The target is a CBS domain-containing protein from Synergistales. Its binding site combines a helical face with neighbouring loops and a short stretch of strand.

Target sequence: MDIVAQDLMQKDLTVLLKDDLVIDAVKMFYIHKVTGVPVIEGDWHLVGFISESDILKATLPTYLEAITSSAFLSKEGELIFFDKIHDIGLKRVEEFMTKEVIYVDPTTSLISVVDLMMRKRVKRLPVVENGRFVGMIDRCAFCEFLMERGVLSE

Starting minibinder, 70 residues: SPEIQEILDKYREWYDKYGDDEDYPERDKIGMAQRVLIRGLAKNEEEAEKLAEELFQRVKKYVEEKRKRR

Predicted complex (target, then binder):
């Protein structure tokens, strides 16, 4: 008997639209206690994934700026950092999202799901069926599976 | 409000294009509820779901009336 992504997934339909604001993404992370959210358009077509890391990378200086300016790590640098976060918050999610989204279909095997999550270091894995976002597999779903099937209870 | 109007405009367009799918109305109500919640138009999920239902009915009515025009 094969355990597949459909058996692991939650119907967690927490999503952003590609033209939502970055501040909306931050609020979604806060309200739902997640570190990343799928981005959809129209008919729930998956078009991206945005994470806290994507937003933070947009606020940090480039490599060259970092090595030539110790002032960035000073109080002046903090003010610049917070101004940058404010400006980015008013921009659209699609500007910062990952467009090459790692996802699985409902029939993907448990082992393939686990392998993909570990190799790609993803915490939340979208499930897509016929081009449409249908659910999420969180890292905790694996732990929940182990407990419910009695794998760890004996 | 301008935030409500933005939500209505977007979902009117999407419903006109995709609304014939059996599952589409339930998904859009969820998306609308999320938008009203994160934009502060509702204080909690229960209020957000009620407002989203009201807005979705306005979306549906608008599109159905638009489709009847010559």
């Amino acid at each position: 008997m094969d355990i597949v992504a459909q058996d692991l997934m939650q119907k967690d339909l927490t999503v952003l639209l590609k033209d939502d604001l970055v501040i909306d993404a931050v609020k979604m992370f806060y309200i739902h206690k997640v570190t990343g959210v799928p981005v959809i358009e129209g008919d729930w077509h998956l078009v991206g994934f945005i994470s806290e890391s994507d937003i933070l990378k947009a606020t940090l200086p480039t490599y060259l700026e970092a090595i030539t300016s110790s002032a960035f790590l000073s109080k002046e640098g903090e003010l610049i950092f917070f101004d940058k976060i404010h400006d980015i918050g008013l921009k659209r999610v699609e500007e910062f999202m990952t467009k090459e989204v790692i996802y699985v279909d409902p029939t993907t095997s448990l082992i393939s799901v686990v392998d993909l999550m570990m190799r790609k270091r993803v915490k939340r894995l979208p499930v897509v069926e016929n081009g449409r976002f249908v659910g999420m597999i969180d890292r905790c779903a694996f732990c929940e599976f182990l407990m419910e099937r009695g794998v760890l209870s004996e | 409000s301008p935030e409500i109007q933005e939500i209505l405009d977007k979902y009117r367009e999407w419903y006109d294009k995709y609304g014939d799918d059996e599952d589409y109305p339930e998904r859009d109500k969820i998306g609308m509820a999320q938008r009203v919640l994160i934009r502060g138009l509702a204080k909690n999920e229960e209020e957000a779901e009620k407002l989203a239902e009201e807005l979705f009915q306005r979306v549906k009515k608008y599109v159905e009336e638009k489709r009847k025009r010559r």

At the start, the binder's second helix supplies most of the interface, meeting the target's hydrophobic L13, L17, M28, I31 and W44 and its acidic D20 and D24. The first helix lies against the target loops around L17 and G42.

All structures and effects on binding here are a computer model's estimates, not measurements. Each round mutates the template, meaning the best binder so far.

## Round 1

Is the E13K, G31Y, Q34N, R35M variant better, worse or the same as the starting design at binding the target?

Result: Better, as predicted, and it becomes the template. On helix 2, G31 only grazes target W44, whereas Y31 rests on target L17 and hydrogen-bonds to D20. Q34 bonds to the target backbone at L13 and V15; the shorter N34 instead meets target M28 and bonds to H32. M35 gives up arginine's backbone bond to target V15 and salt bridge to D20. Position 13 makes no lasting contact. Tyrosine plausibly suits a spot that is both oily and polar, but no mutation can be credited alone.

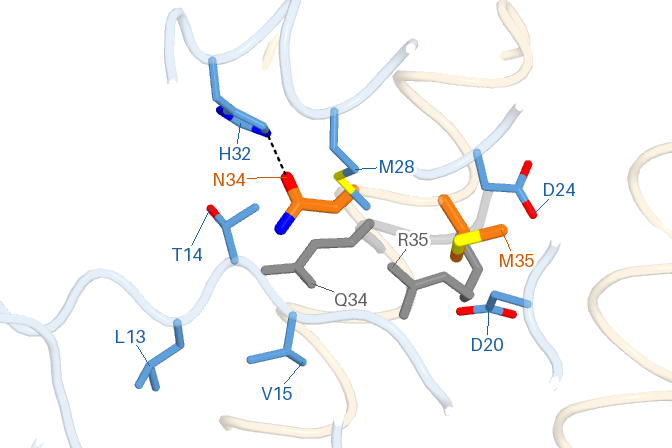
Q34N and R35M, with old side chains in gray, new ones in orange, and target residues including V15, D20, M28 and H32 in blue. Dashes in these pictures mark polar contacts in a single prediction; the description keeps to bonds found in a majority of the models.

## Round 2

Does the binder gain or lose affinity with D21A, E22A, I38L and R39E?

Result: It is predicted to lose a great deal, so the template stays. No reliable bound arrangement emerges. In the template, I38 nestles among target D24, K27, M28 and I31, and R39 pairs with target D24, while loop residues 21 and 22 make little contact. Reshaping 38 and reversing the charge at 39 are the likelier causes.

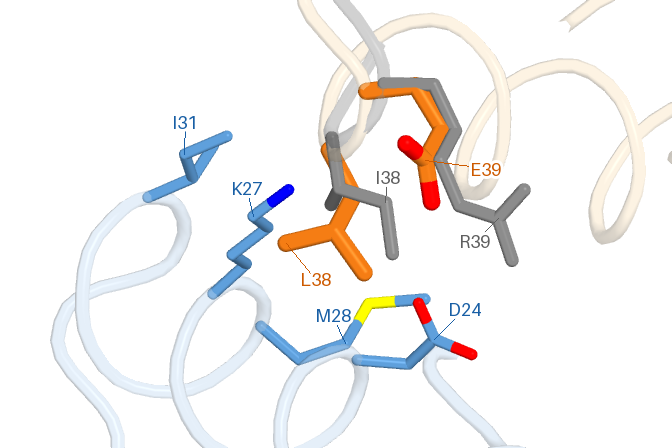
I38L and R39E, overlaid on the template's pose, beside target D24, K27, M28 and I31.

## Round 3

Are Y24H and I38L likely to strengthen binding?

Result: No, they probably weaken it greatly, and neither is kept. The model cannot place this variant with confidence. Binder Y24 has no stable contact in the template, so suspicion falls on I38L. Leucine is as hydrophobic as isoleucine but branches farther from the backbone, which may fit the target helix poorly.

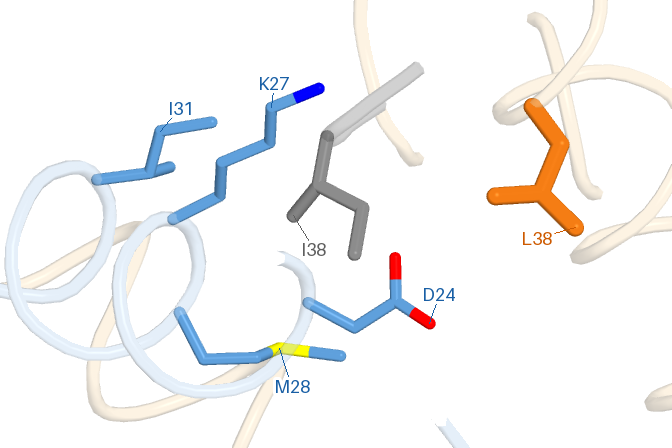
I38L, overlaid on the template's pose, against target D24, K27, M28 and I31.

## Round 4

True or false: E22Y with I38Y makes a weaker binder?

Result: True, predicted binding is far weaker, and the template stands. Its placement is again uncertain. Since binder E22 has no lasting contact to lose, a reasonable inference is that tyrosine's ring is too bulky for the space I38 occupies.

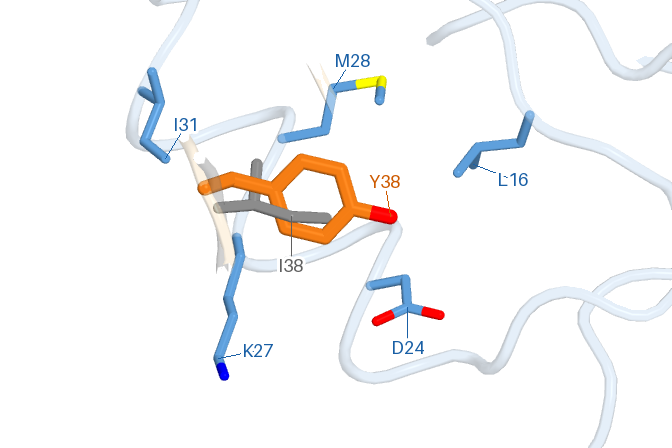
I38Y among target L16, D24, K27, M28 and I31.

## Round 5

Is the D23S, R39E variant better, worse or the same as the template?

Result: Far worse in the model, and it is dropped. S23 loses aspartate's salt bridge to target R132, though it also removes a like charge near target D43. E39 turns a salt bridge with target D24 into a meeting of negative charges. The binder shifts, separating K10 from target D19 and R27 from the backbone of target F133. Charge pairs at both ends of helix 2 may help hold it in register.

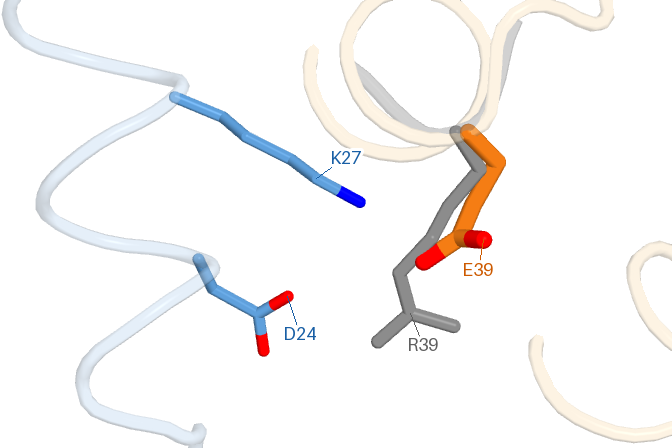
R39E near target D24 and K27.

## Round 6

Do W14L and D28L bring a gain or a loss of affinity?

Result: A predicted gain, and both join the template. W14, on helix 1, lies against target L17, G42 and W44 and bonds to the G42 backbone; L14 merely brushes L17. L28 trades a hydrogen bond to target W44 for a light touch. Binder Y24 now settles on target D43 and W44, although R27 loses its bond to target F133 and nears the like-charged R132. Removing tryptophan may make room for Y24, but the contacts do not clearly explain the gain.

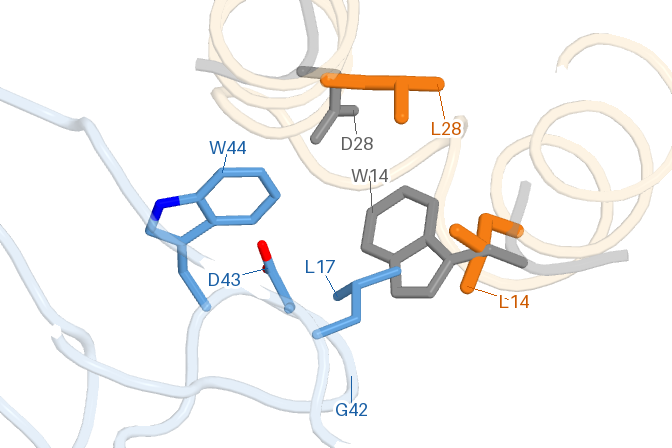
W14L and D28L with target L17, G42, D43 and W44.

## Round 7

Are E3L and K66L likely to tighten binding?

Result: Yes, likely, and both carry forward. Neither position, on helices 1 and 3 respectively, holds a target contact before or after. Binder R27 regains its bond to the backbone of target F133 and loses a salt bridge to D43. Any benefit is presumably indirect.

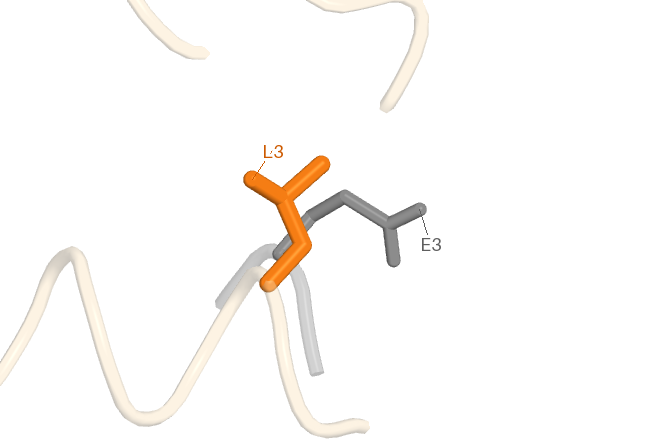
E3L, with no target residue close enough to draw.

## Round 8

True or false: I7M, L37H and R58E weaken binding?

Result: False, modelled binding strengthens, and this becomes the template. H37 leans on target I31 as leucine does, while positions 7 and 58 make no stable contact. Elsewhere, binder D21 leaves the like-charged target D43 to pair with R132, and binder Y24 exchanges contact with target D43 for a bond to the G42 backbone. These adjustments may explain the gain, though which mutation prompts them is unclear.

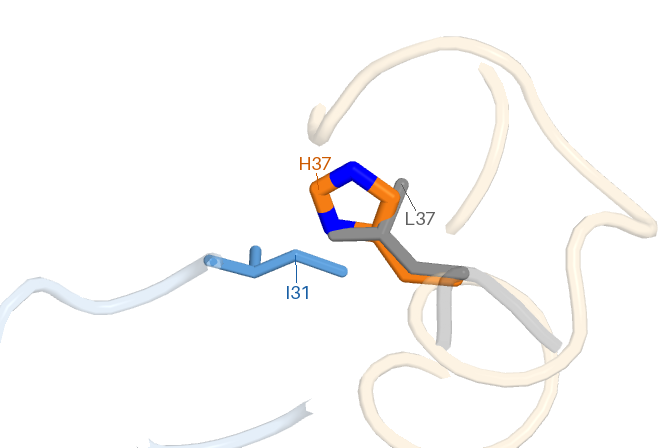
L37H beside target I31.

## Round 9

With Y18Q, D21E, R27I and I38Q, is binding better, worse or the same?

Result: Far worse by prediction, so the template is retained. The variant finds no convincing placement. It removes the Y18 ring from target G42 and D43, replaces R27 with a side chain unable to hydrogen-bond to target F133, and makes position 38 polar. E21 keeps the charge that pairs with target R132, but changes its reach. Any of these could contribute.

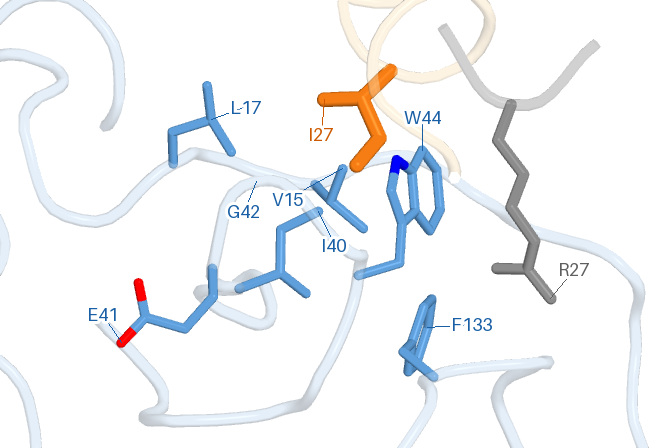
R27I, overlaid on the template's pose, near target G42, W44 and F133.

## Round 10

Does the Y31K, M35F variant gain or lose affinity?

Result: It loses heavily in the model and is set aside. K31 lies along target V15, L16 and L17 and replaces tyrosine's hydrogen bond to D20 with a salt bridge. F35 loses methionine's contact with target D20. Binder D21 and Y24 also lose their bonds to target R132 and G42. A new salt bridge need not improve the whole interface.

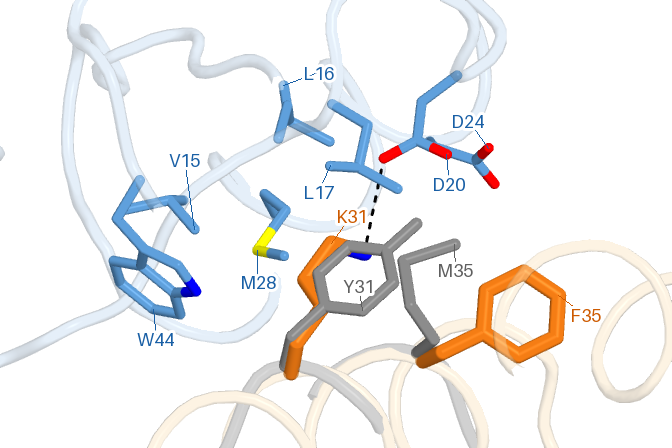
Y31K and M35F with target V15, L16, L17 and D20.

## Round 11

Are D21N, N34F, I38R and R39K likely to strengthen binding?

Result: No, a large weakening is expected, and none is kept. N21 gives up target R132 for a hydrogen bond to D43. F34 touches target T14, M28 and H32 but loses the bond to H32. R38 takes over that bond while leaving target D24 and M28, and K39 preserves the salt bridge to D24. Losing isoleucine's compact fit may outweigh the new contacts.

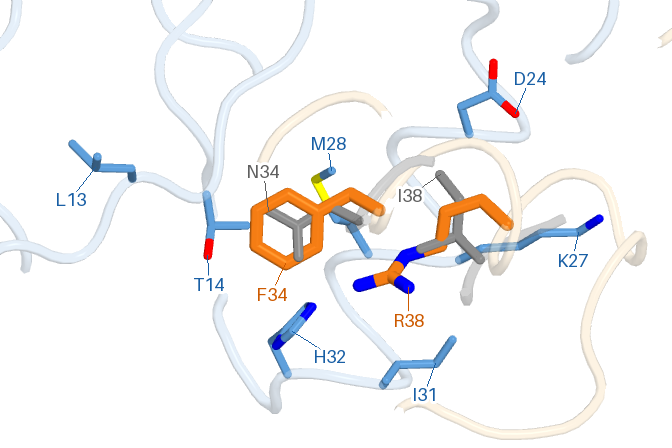
I38R and N34F around target T14, K27, M28, I31 and H32.

## Round 12

True or false: Y31K, I38Y and R39F make a weaker binder?

Result: True, far weaker by prediction, and the template is unchanged. No dependable complex emerges. F39 cannot form a salt bridge with target D24, Y38 may crowd the target helix, and K31 removes the ring from target L17. Their separate effects remain unknown.

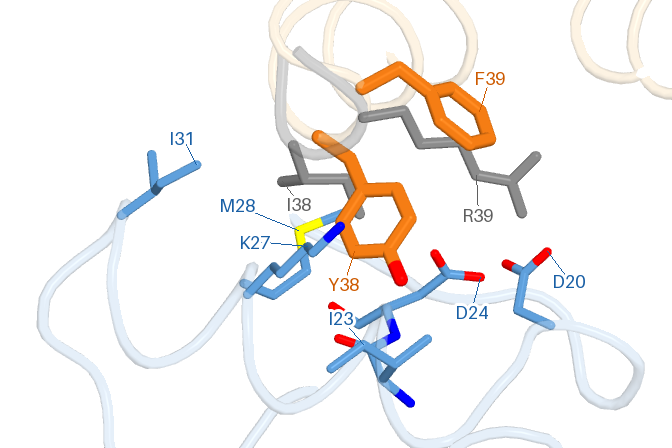
I38Y and R39F, overlaid on the template's pose, near target D24, K27, M28 and I31.

## Round 13

Is the K10E, Y31Q variant better, worse or the same as the template?

Result: Worse, in the computed comparison, so it is not adopted. K10 forms salt bridges with target D19 and D20; E10 touches L17 but probably repels those acids. Q31 turns from target L17 and D20 to hydrogen-bond with W44. Binder D21 and Y24 also lose their bonds to target R132 and G42.

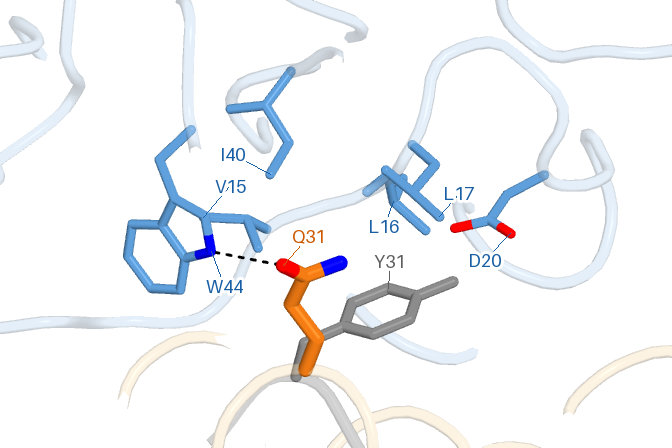
Y31Q near target L17, D20 and W44.

## Round 14

Does affinity rise or fall with R27Y and M35H?

Result: Predicted affinity falls sharply, and the template stays. Y27 rests against target W44 and R132 but lacks arginine's bond to the F133 backbone. H35 only skims target D20 and D24, where methionine sits against D20. The backbone bond may be worth the like charge that R27 brings near target R132, although M35H could share the blame.

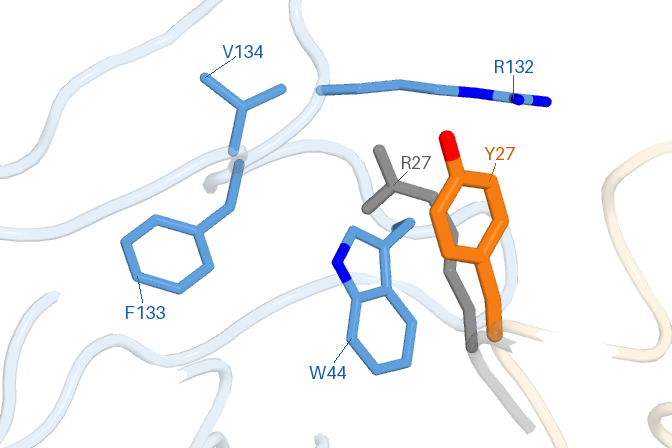
R27Y beside target W44, R132, F133 and V134.

## Round 15

Are Y18W, D21W, D23Y and I38L likely to improve binding?

Result: No, they probably weaken it considerably and are discarded. W18 keeps contact with target G42 and D43. The salt bridges from binder D21 and D23 to target R132 vanish, though Y23 touches and hydrogen-bonds to it. L38 retains target K27 and M28 but misses D24 and I31, supporting the idea that branching matters here.

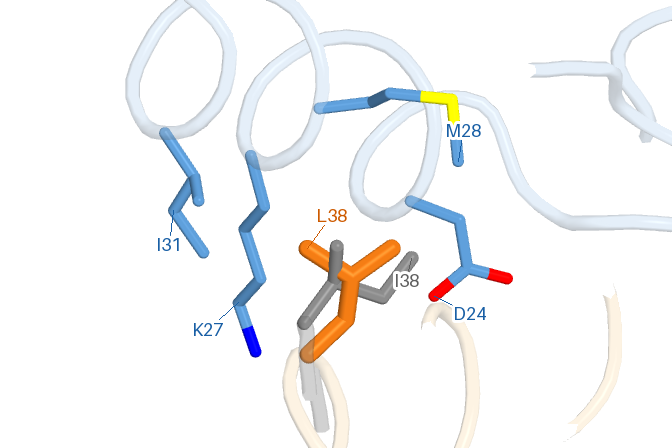
I38L against target D24, K27, M28 and I31.

## Round 16

True or false: Y18E, D21W, R27Y and Y31M weaken binding?

Result: True, the expected loss is large, and the template holds. With no trustworthy placement, we can only infer why. E18 brings an acid toward target D43, W21 cannot form a salt bridge with target R132, and the side chains that bond to target F133 and D20 are replaced.

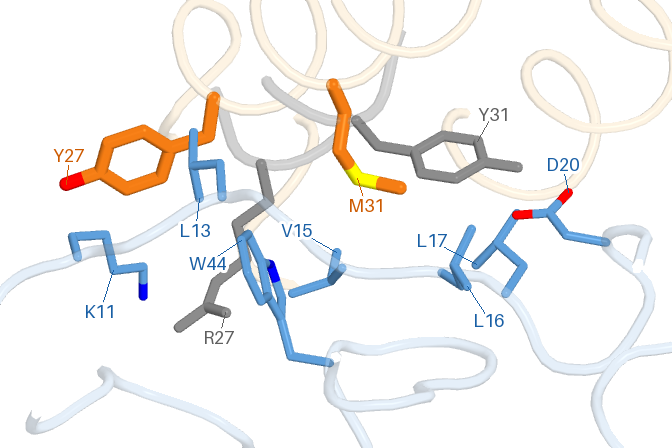
Y31M and R27Y with target L13, L17, D20 and W44.

## Round 17

Do Y18Q, Y24N and R27A leave binding better, worse or the same?

Result: Far worse, the model suggests, and none carries forward. The bound position is uncertain. In the template, these large side chains together cover the target loop from G42 to W44. Their smaller replacements probably leave it exposed, and alanine cannot supply the bond to target F133.

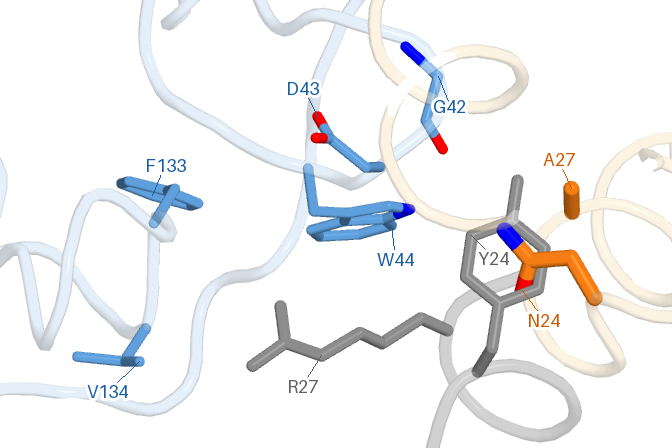
R27A and Y24N, overlaid on the template's pose, near target G42, D43, W44 and F133.

## Round 18

Does the binder gain or lose affinity with D23E, I30M, I38P and R39S?

Result: It loses much of its predicted affinity, so the template remains. E23 and S39 lose the salt bridges to target R132 and D24, while M30 adds target D12 to its contact with L13. P38 still meets target K27, M28 and I31, but proline may distort the helix. Binder R27 loses its bond to target F133, and binder N34 slips off target M28.

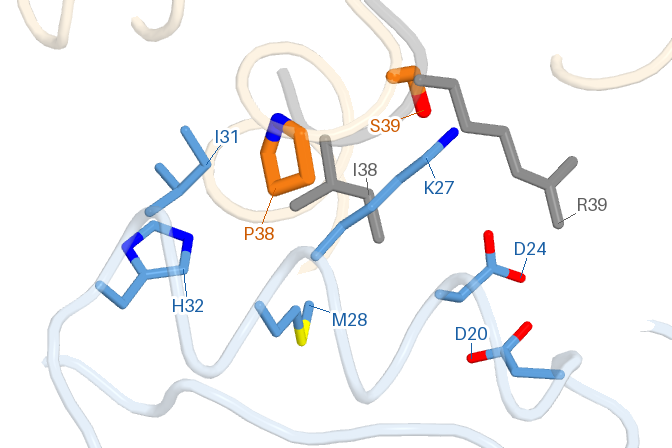
I38P and R39S beside target D24, K27, M28 and I31.

## Round 19

Are K10A, L14K, Y31M and H37W likely to strengthen binding?

Result: No, they probably weaken it severely, and they are not kept. The model settles on no reliable arrangement. A10 cannot pair with target D19 and D20, and M31 lacks the hydroxyl that bonds to D20. Charge near target L17 from K14, or bulk against target I31 from W37, may add to the cost.

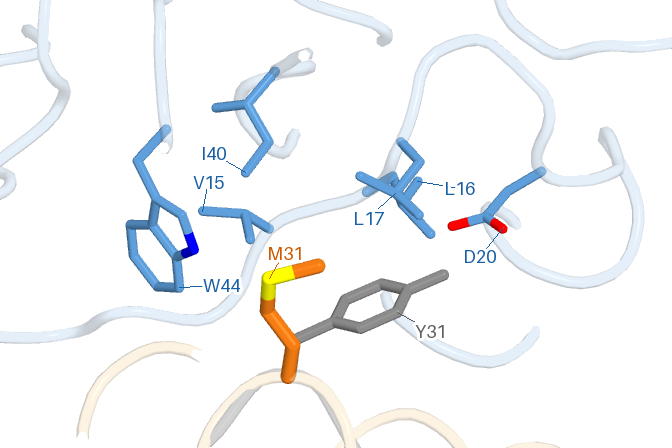
Y31M near target V15, L17, D20 and W44.

## What the predictions favor

The best design is the template from round 8, predicted to bind far better than the start, with a confidently modelled interface. It carries E3L, I7M, E13K, W14L, D28L, G31Y, Q34N, R35M, L37H, R58E and K66L.

Final sequence: SPLIQEMLDKYRKLYDKYGDDEDYPERLKIYMANMVHIRGLAKNEEEAEKLAEELFQEVKKYVEELRKRR

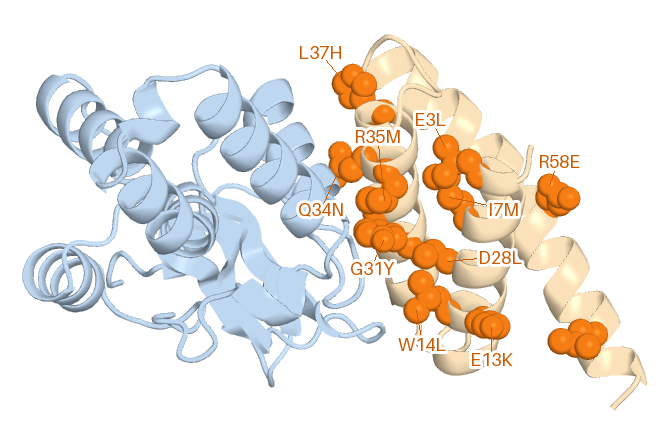
The final complex, with the target pale blue, the binder pale orange and side chains that differ from the start as orange spheres.

Because mutations always come in groups, preferences at single positions are inferences. Along binder helix 2, the predictions favor isoleucine at 38 against target D24, K27, M28 and I31; every variant replacing it fares far worse. They also favor a positive residue at 39 for target D24, tyrosine at 31 for target L17 and D20, and a small hydrogen-bonding residue at 34 for target H32. Binder I30 covers target L13, and either leucine or histidine at 37 meets target I31.

Around this core, they favor lysine at 10 for target D19 and D20, aspartates at 21 and 23 for target R132, tyrosines at 18 and 24 over the target's G42 loop, and arginine at 27 for target W44 and the F133 backbone. They disfavor acids at binder positions 10 and 39, reshaping 38, and giving up R27 or Y31, even when the replacement makes new contacts of its own.